# A helical minibinder against a DUF7768 domain

The surface covered by the binder was a patchwork of loops and helical segments on a DUF7768 domain-containing protein from Actinomycetes, mixing aromatic and aliphatic side chains with polar and charged ones. A 65-residue minibinder laid two helices across it. All structures and binding effects described here came from computation, not from measurement.

Target sequence: MDITEVKPVVYTAHSKLNFFCRDAICEYVLRLGAVPVNPFRLFDYFLNDRVDRDLVRRGNNNLVRMADEVWVFGPVSNGVLFEIGYAAGLGKTVRYHTVSPTSSEIAPTGAAEVTFEEELLAGAEDGERELRRVIARSLERRRVDESPVLAGQ

Starting binder sequence: GKISPAKARSYLRDLYEDLDALEEKFEYYKERLPEDGEDNQDMYNDLYDMIKNIKKVIKEVEEYL

Predicted complex (target, then binder):
């Protein structure tokens, strides 16, 4: 193995509810020949509130910007939805997967199989249809306005 | 998919390690619920939800033992 070989860097987006899957996700990405950047391994959960949470969110969004691709694992939370929209606006490839605490059970999914967390569904005024539009746009690789502050925090 | 009892025991070991770590953090914030700390309340609530979810998964994995 050539340990100096350049490989794609992948931001691994997943809900805090699957925090315990972070290592399986990283293993899955590594076994596929890419380099995972997992926010829960970098910042734990909001760096245990040692800093303003917006500093951690900014950090995560900077990592999304630096990554070659964004890979989404499991049901989409509010935070992951924001990251999907941000990545799509940057023209980044977004890929969807199941989630499991065992890397061998993780698999790619199509956009139609993407699910949303209950909290996200409850807050969506146009229901699941609104959320599906975000997923659909992520596959079209369209640019989002450079004012991402409008996408919420 | 279905998992073997041997795989289930391996998953449970890892899940309980994470659960123990989350519960330790939870007790830390619970003891320090500040009168003016909205951020501490958020962390407490988030940890509560994370613990609830991992416990649900543990119960599901235990069914394969």
């Amino acid at each position: 193995m050539d340990i100096t070989e350049v490989k794609p860097v992948v931001y691994t987006a997943h809900s805090k509810l699957n925090f315990f899957c972070r290592d399986a996700i990283c293993e899955y990405v590594l076994r596929l020949g890419a380099v995972p950047v997992n926010p829960f391994r970098l910042f734990d959960y909001f760096l245990n509130d040692r800093v303003d949470r917006d500093l951690v969110r900014r950090g995560n969004n900077n990592l999304v910007r630096m990554a070659d691709e964004v890979w989404v694992f499991g049901p989409v939370s509010n935070g992951v939805l924001f990251e999907i929209g941000y990545a799509a606006g940057l023209g980044k490839t977004v890929r969807y997967h199941t989630v499991s605490p065992t890397s061998s059970e993780i698999a790619p999914t199509g956009a139609a199989e993407v699910t949303f967390e209950e909290e996200l569904l409850a807050g969506a005024e146009d229901g699941e249809r609104e959320l599906r539009r975000v997923i659909a746009r992520s596959l079209e690789r369209r640019r989002v306005d450079e004012s991402p502050v409008l996408a919420g925090q | 998919g279905k998992i073997s009892p041997a795989k289930a025991r391996s998953y449970l070991r890892d899940l309980y390690e994470d659960l123990d770590a989350l519960e330790e953090k939870f007790e830390y914030y619970k003891e320090r619920l500040p009168e003016d700390g909205e951020d501490n309340q958020d962390m407490y609530n988030d940890l509560y939800d994370m613990i609830k979810n991992i416990k649900k998964v543990i119960k599901e994995v235990e069914e394969y033992l």

The binder's first helix reached target Phe20, Arg22, Asp44, Asn48 and Thr102, while its second met target Lys16, Leu17, Phe19, Phe20, Tyr45 and Arg53. Each trial made one or two replacements in the baseline, the best design up to that point.

## The middle of the second helix

Trial 1 made D39S/M50D in the second helix. Binder Asp39 had only grazed target Arg53, whereas Met50 lay against target Lys16, Phe19 and Tyr45. As far as predicted binding went, the pair was strongly detrimental. The variant could not be placed reliably on the target. A carboxylate between two aromatic rings would be costly to strip of water, which made position 50 the likelier culprit.

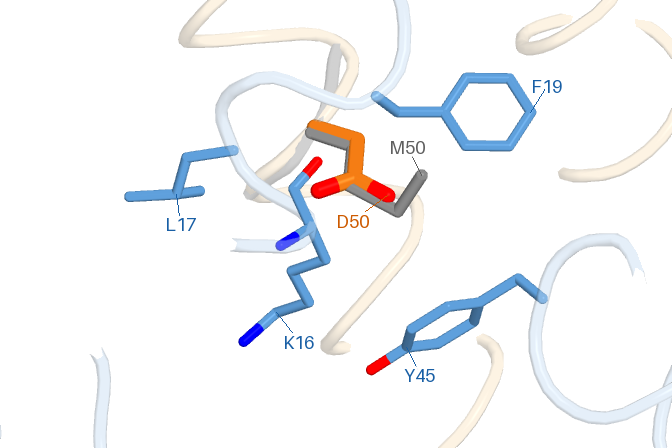
M50D is overlaid on the earlier design's pose near target Lys16, Phe19 and Tyr45, with the old side chain gray, the new one orange and target residues blue. In every panel, a dashed line is a polar contact in that particular model; the text follows the consensus of the predictions, so the two can differ.

Trial 2 put amides at the same sites, D39N/M50Q, again replacing the aspartate near target Arg53 and the methionine beside Phe19 and Tyr45. Modelled binding dropped, and the binder's position was uncertain. Glutamine has about methionine's reach, but its polar tip may be a poor substitute for a thioether among aromatic rings.

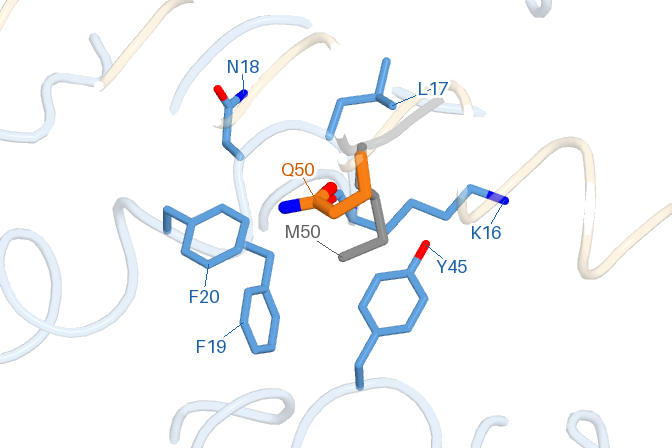
M50Q is shown with target Lys16, Phe19, Phe20 and Tyr45.

## Along the first helix

Trial 3 reversed a charge with E17K, at a binder glutamate that had no persistent contact with the target. Per the model, binding moved neither up nor down appreciably. The lysine found no partner either, so charge here seemed to matter little. The baseline kept its glutamate.

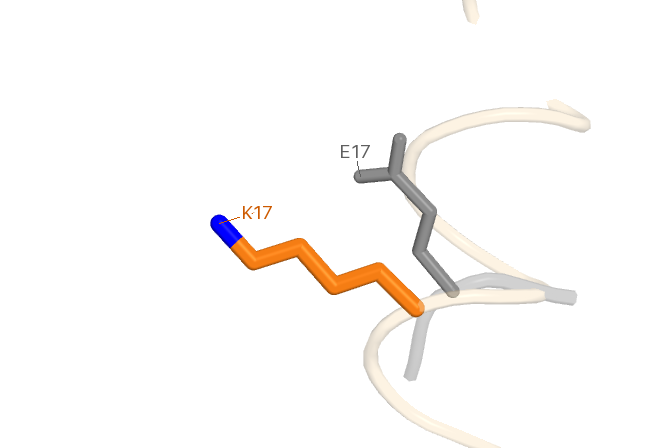
E17K is shown with no target residue near enough to be drawn.

Trial 4, K25M, replaced the binder lysine that formed a salt bridge with target Asp44. There was reason to expect weaker binding, and no dependable pose emerged. Methionine keeps much of lysine's length but lacks the charged amino group, suggesting that the polar tip was the useful part.

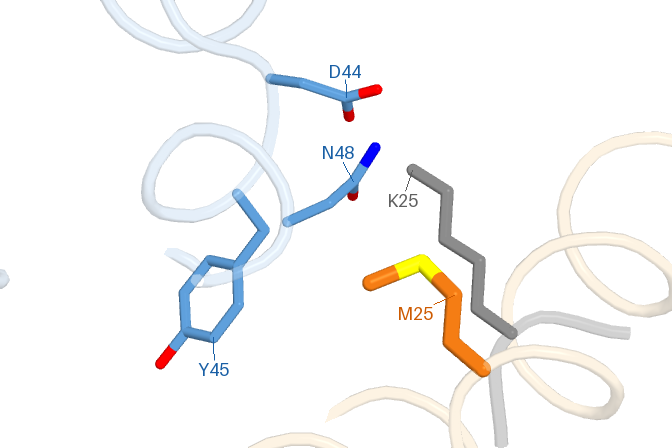
K25M is shown with target Asp44, Tyr45 and Asn48.

## Beside the target's Tyr45 loop

Trial 5 combined Y29N/M50S. Binder Tyr29, on the first helix, had hydrogen-bonded to the backbone of target Asn48, and Met50 had rested against Lys16, Phe19 and Tyr45. The pair was predicted to be detrimental, and the docking was ambiguous. Asparagine might fall short of that backbone and serine would cover less of the rings, but their shares could not be separated.

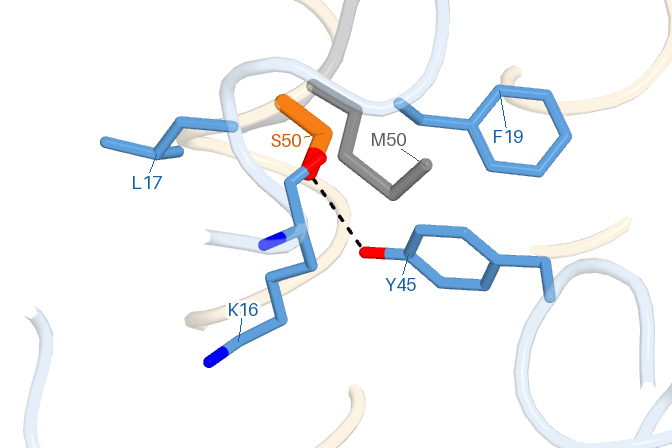
M50S is shown with target Lys16, Leu17, Phe19 and Tyr45.

Trial 6 made M50D alone, exchanging the side chain that met target Lys16, Phe19 and Tyr45. Computed binding fell sharply, again without a credible pose. This replacement was therefore enough to produce a loss like that of trial 1. Any attraction to target Lys16 apparently could not pay for putting a charge in a largely nonpolar site.

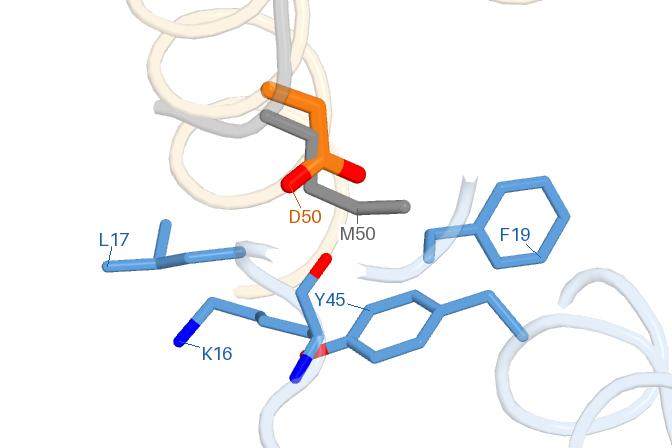
M50D is overlaid on the earlier design's pose beside target Lys16, Phe19 and Tyr45.

## The first helix, from Phe20 to Asp44 of the target

Trial 7 introduced L15T/L22I. Binder Leu15 had leaned on target Phe20, while Leu22 made no lasting contact. Per the model, binding moved steeply downward, and the complex was poorly defined. Threonine offers the ring less hydrocarbon, and both new residues are β-branched, which helices accommodate less readily than leucine. Either effect could have contributed.

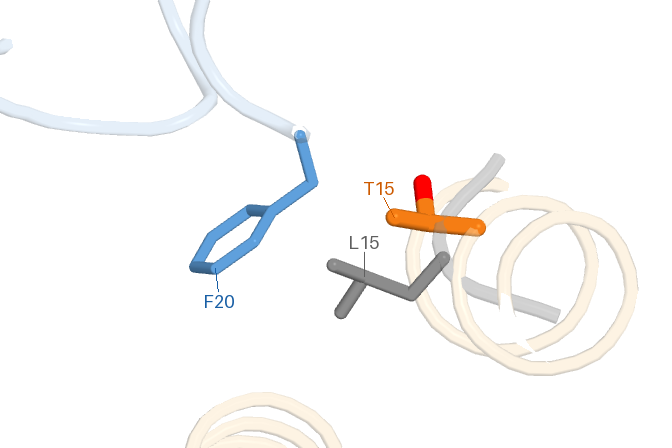
L15T is overlaid on the earlier design's pose next to target Phe20.

Trial 8 was K25N/D49E. Binder Lys25 had paired with target Asp44, and Asp49, on the second helix, had brushed target Leu17. There was reason to expect weaker binding, with no secure placement of the binder. A short, neutral asparagine cannot reproduce the salt bridge, which agreed with trial 4, although the glutamate might also have played a part.

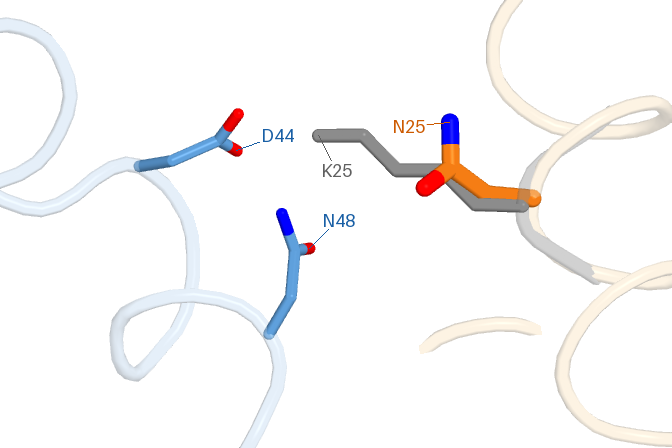
K25N is overlaid on the earlier design's pose near target Asp44 and Asn48.

Trial 9 made Y11A/L22Y. Binder Tyr11 had lain against target Thr102 and hydrogen-bonded to it, whereas Leu22 had no regular partner. For predicted binding, the pair was strongly beneficial, and it became the baseline. Ala11 scarcely reached Thr102, but Tyr22 settled against target Phe19 and hydrogen-bonded to the backbone of Phe20. A ring tipped with a hydroxyl plausibly suited both that aromatic surface and the exposed main chain, though removing bulk at position 11 might also have helped.

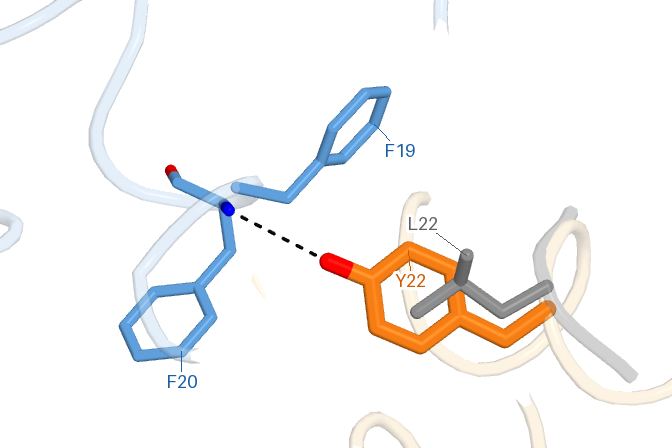
L22Y is shown with target Phe19 and Phe20.

Trial 10, Y22L/G37S, exchanged the binder tyrosine at target Phe19 and Phe20 along with a second-helix glycine that had no stable target contact. Modelled binding dropped heavily, and the pose became uncertain. Leucine can supply neither the ring nor the hydrogen bond, so the result supported a role for Tyr22. It did not prove one, since serine could have disturbed the binder's own fold.

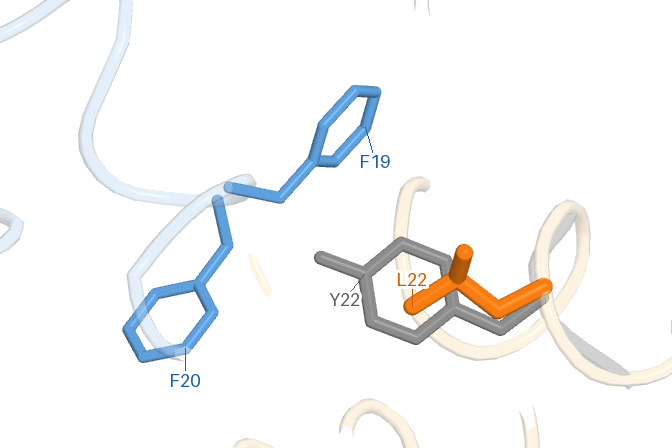
Y22L is shown with target Phe19 and Phe20.

## The flanks of the central aromatic patch

Trial 11 placed two acids on the second helix, M43E/N53D. Binder Met43 had nestled against target Tyr45, Asn48 and Asp49, while Asn53 touched Leu17 and hydrogen-bonded to its backbone. Per the model, binding moved far downward, and no trustworthy pose remained. Glu43 would have faced the like charge of target Asp49, and Asp53 would have brought a charge up to a leucine. Both were plausible liabilities.

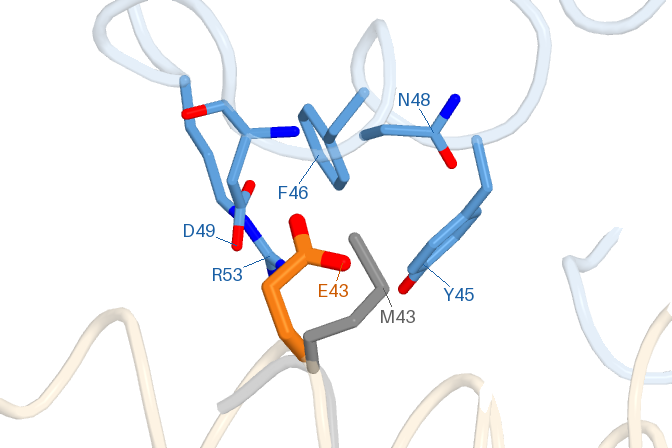
M43E is overlaid on the earlier design's pose near target Tyr45, Asn48, Asp49 and Arg53.

Trial 12, L15I/V57A, altered a residue on each binder helix, both in contact with target Phe20. There was reason to expect much weaker binding, and the binder had no clear resting place. Both replacements were nonpolar, but isoleucine shifts the branch point and alanine removes volume. The fit around Phe20 therefore seemed to depend on shape as well as hydrophobicity.

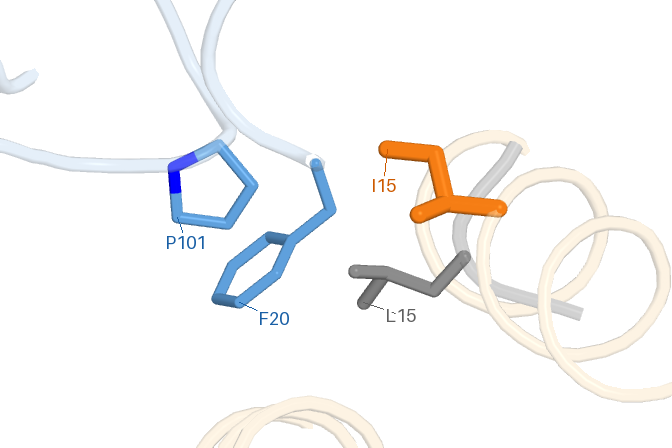
L15I is overlaid on the earlier design's pose near target Phe20 and Pro101.

## From Ser104 to Leu17 of the target

Trial 13 made K7E early in the first helix, where the binder lysine had hydrogen-bonded to target Ser104. The replacement was predicted to be beneficial and was carried forward. Glu7 also hydrogen-bonded to Ser104, so the contacts did not explain the gain. Acidic residues often stabilize the amino-terminal end of a helix, which was one possibility.

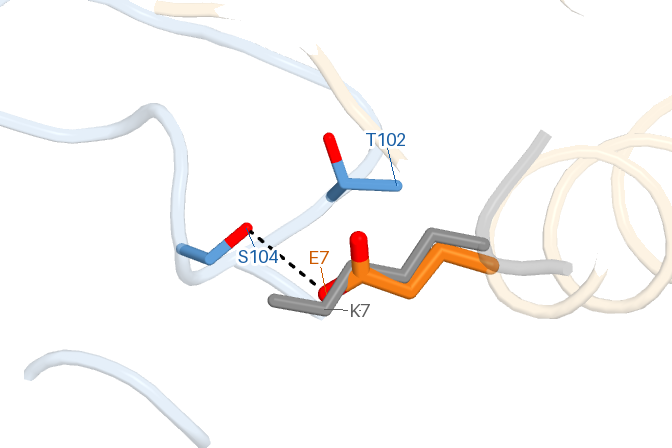
K7E is shown with target Thr102 and Ser104.

Trial 14 brought in A11T/N53F. Binder Ala11 had been only marginally in contact with target Thr102, and Asn53 had hydrogen-bonded to the backbone of Leu17. Computed binding rose, and both replacements entered the baseline. Thr11 lay against target Pro101 and hydrogen-bonded to Thr102, while Phe53 gave up the backbone bond and covered Leu17 and Phe20. Nearby, binder Met50 gained contact with target Tyr45, and both it and Asp46 lost their packing against Lys16. Each new side chain seemed well matched to its surroundings, so neither could take sole credit.

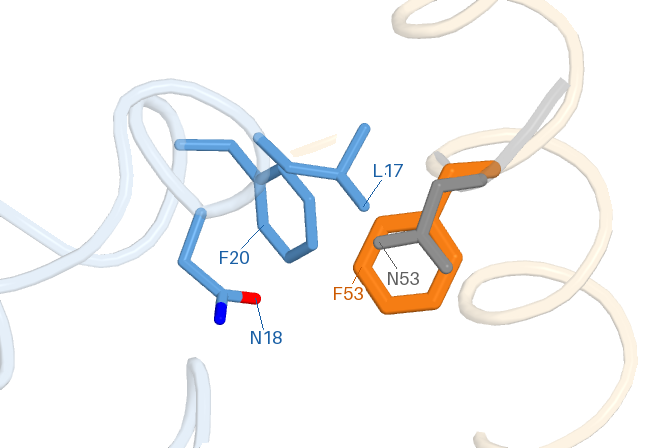
N53F is shown with target Leu17, Asn18 and Phe20.

Trial 15 introduced two aromatics, E7Y/M50F. Binder Glu7 had hydrogen-bonded to target Ser104, and Met50 sat against Phe19 and Tyr45. Per the model, binding moved sharply downward, with no convincing pose. A rigid ring might not fit where flexible methionine did, although the tyrosine at position 7 could also have been responsible.

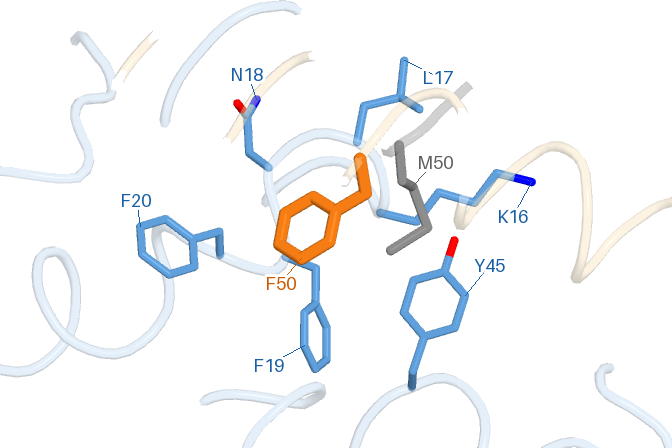
M50F is shown with target Lys16, Phe19, Phe20 and Tyr45.

## The second helix and its neighbours around target Tyr45

Trial 16 was M43K/D46Q. Binder Met43 had contacted target Tyr45, Asn48 and Asp49. Asp46 had formed salt bridges with target Lys16 and Arg53, besides touching and hydrogen-bonding to Tyr45. There was reason to expect far weaker binding, and the arrangement of the complex was unresolved. Neutral glutamine could not keep those salt bridges. With trial 11, the result also hinted that position 43 preferred a nonpolar chain to either charge, though it was never changed alone.

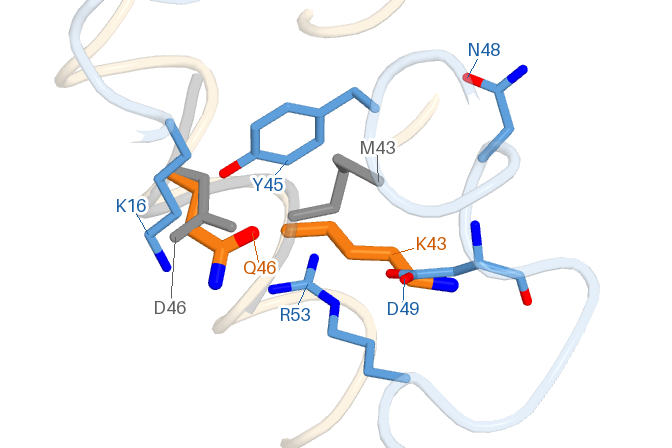
M43K/D46Q is overlaid on the earlier design's pose among target Lys16, Tyr45, Asn48, Asp49 and Arg53.

Trial 17 made M50S/F53D, replacing the binder methionine against target Phe19 and Tyr45 and the phenylalanine against Leu17 and Phe20. As far as predicted binding went, this was strongly detrimental. Ser50 hydrogen-bonded to Tyr45, while Asp53 only skimmed Leu17 and Phe20. Binder Asp46 and Leu47 gained packing against target Lys16 and Tyr45 respectively, and Met43 lost touch with target Asp49. The new contacts apparently could not make up for the nonpolar surface removed.

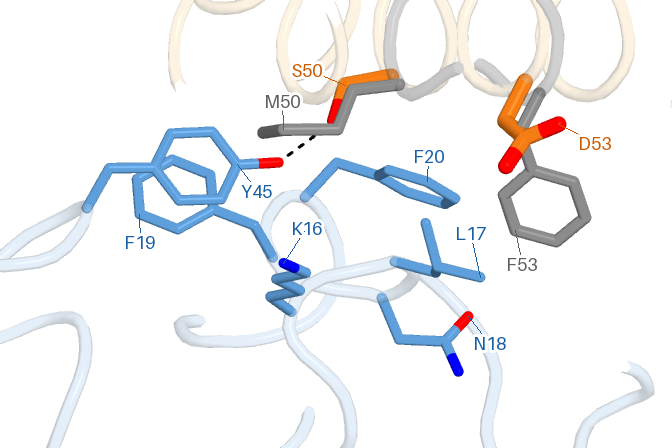
M50S/F53D is shown with target Leu17, Phe19, Phe20 and Tyr45.

Trial 18 combined K25F/D39P. In this baseline, binder Lys25 hydrogen-bonded to target Asn48, and Asp39 lightly touched target Asp49. Modelled binding dropped, and neither new residue kept a consistent target contact. Phenylalanine had no polar tip to offer, and proline might have strained the second helix.

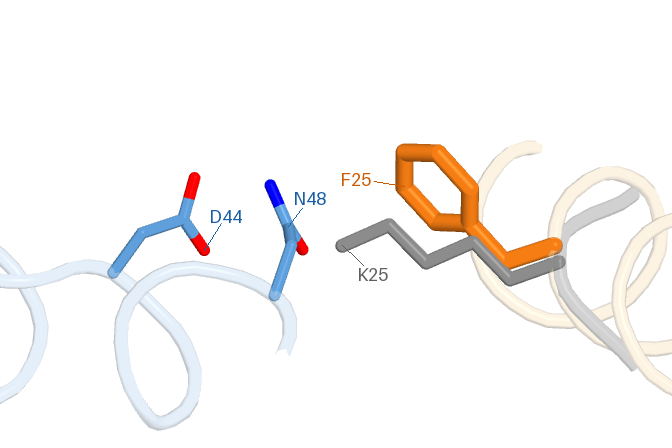
K25F is shown with target Asp44 and Asn48.

## The interface as a whole

The best design was the one from trial 14, carrying K7E/Y11T/L22Y/N53F relative to the start. It was predicted to bind far better than the starting design, with a confidently modelled interface.

Final binder sequence: GKISPAEARSTLRDLYEDLDAYEEKFEYYKERLPEDGEDNQDMYNDLYDMIKFIKKVIKEVEEYL

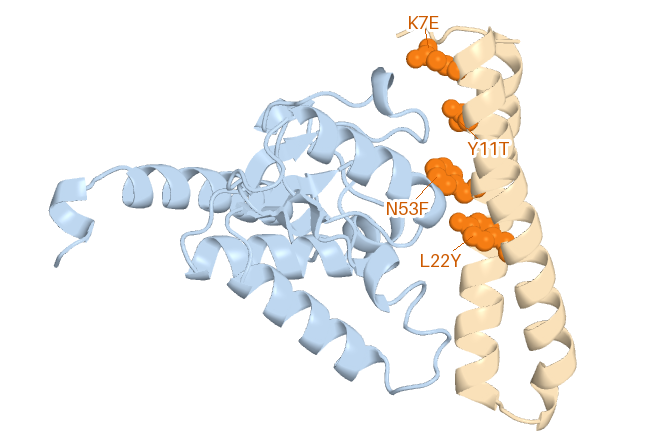
The whole final complex is shown with the target pale blue, the binder pale orange and the side chains that differ from the start as orange spheres.

The predictions favored a closely fitted nonpolar centre. Target Phe20 was surrounded by binder Leu15, Phe53, Ile54 and Val57, with Phe53 also covering Leu17. Binder Tyr22 supplied a ring for target Phe19 and a hydrogen bond to the Phe20 backbone. Flexible methionines suited binder positions 43 and 50, beside target Tyr45.

Around that centre, they favored specific polar partners: an acid at binder position 46 for target Lys16 and Arg53, a long amine-tipped chain at 25 near target Asp44 and Asn48, a small hydroxyl-bearing residue at 11 for Pro101 and Thr102, and glutamate at 7 beside Ser104. Binder Asp18 and Tyr29 retained their links to target Arg22 and the Asn48 backbone.

The predictions argued most directly against aspartate at binder position 50 and loss of the lysine at 25. On the less certain evidence of paired replacements, they also disfavored other polar or bulky residues at 50, charges at 43 or 53, a neutral residue at 46, leucine at 22, and shrinking or rebranching the side chains around target Phe20.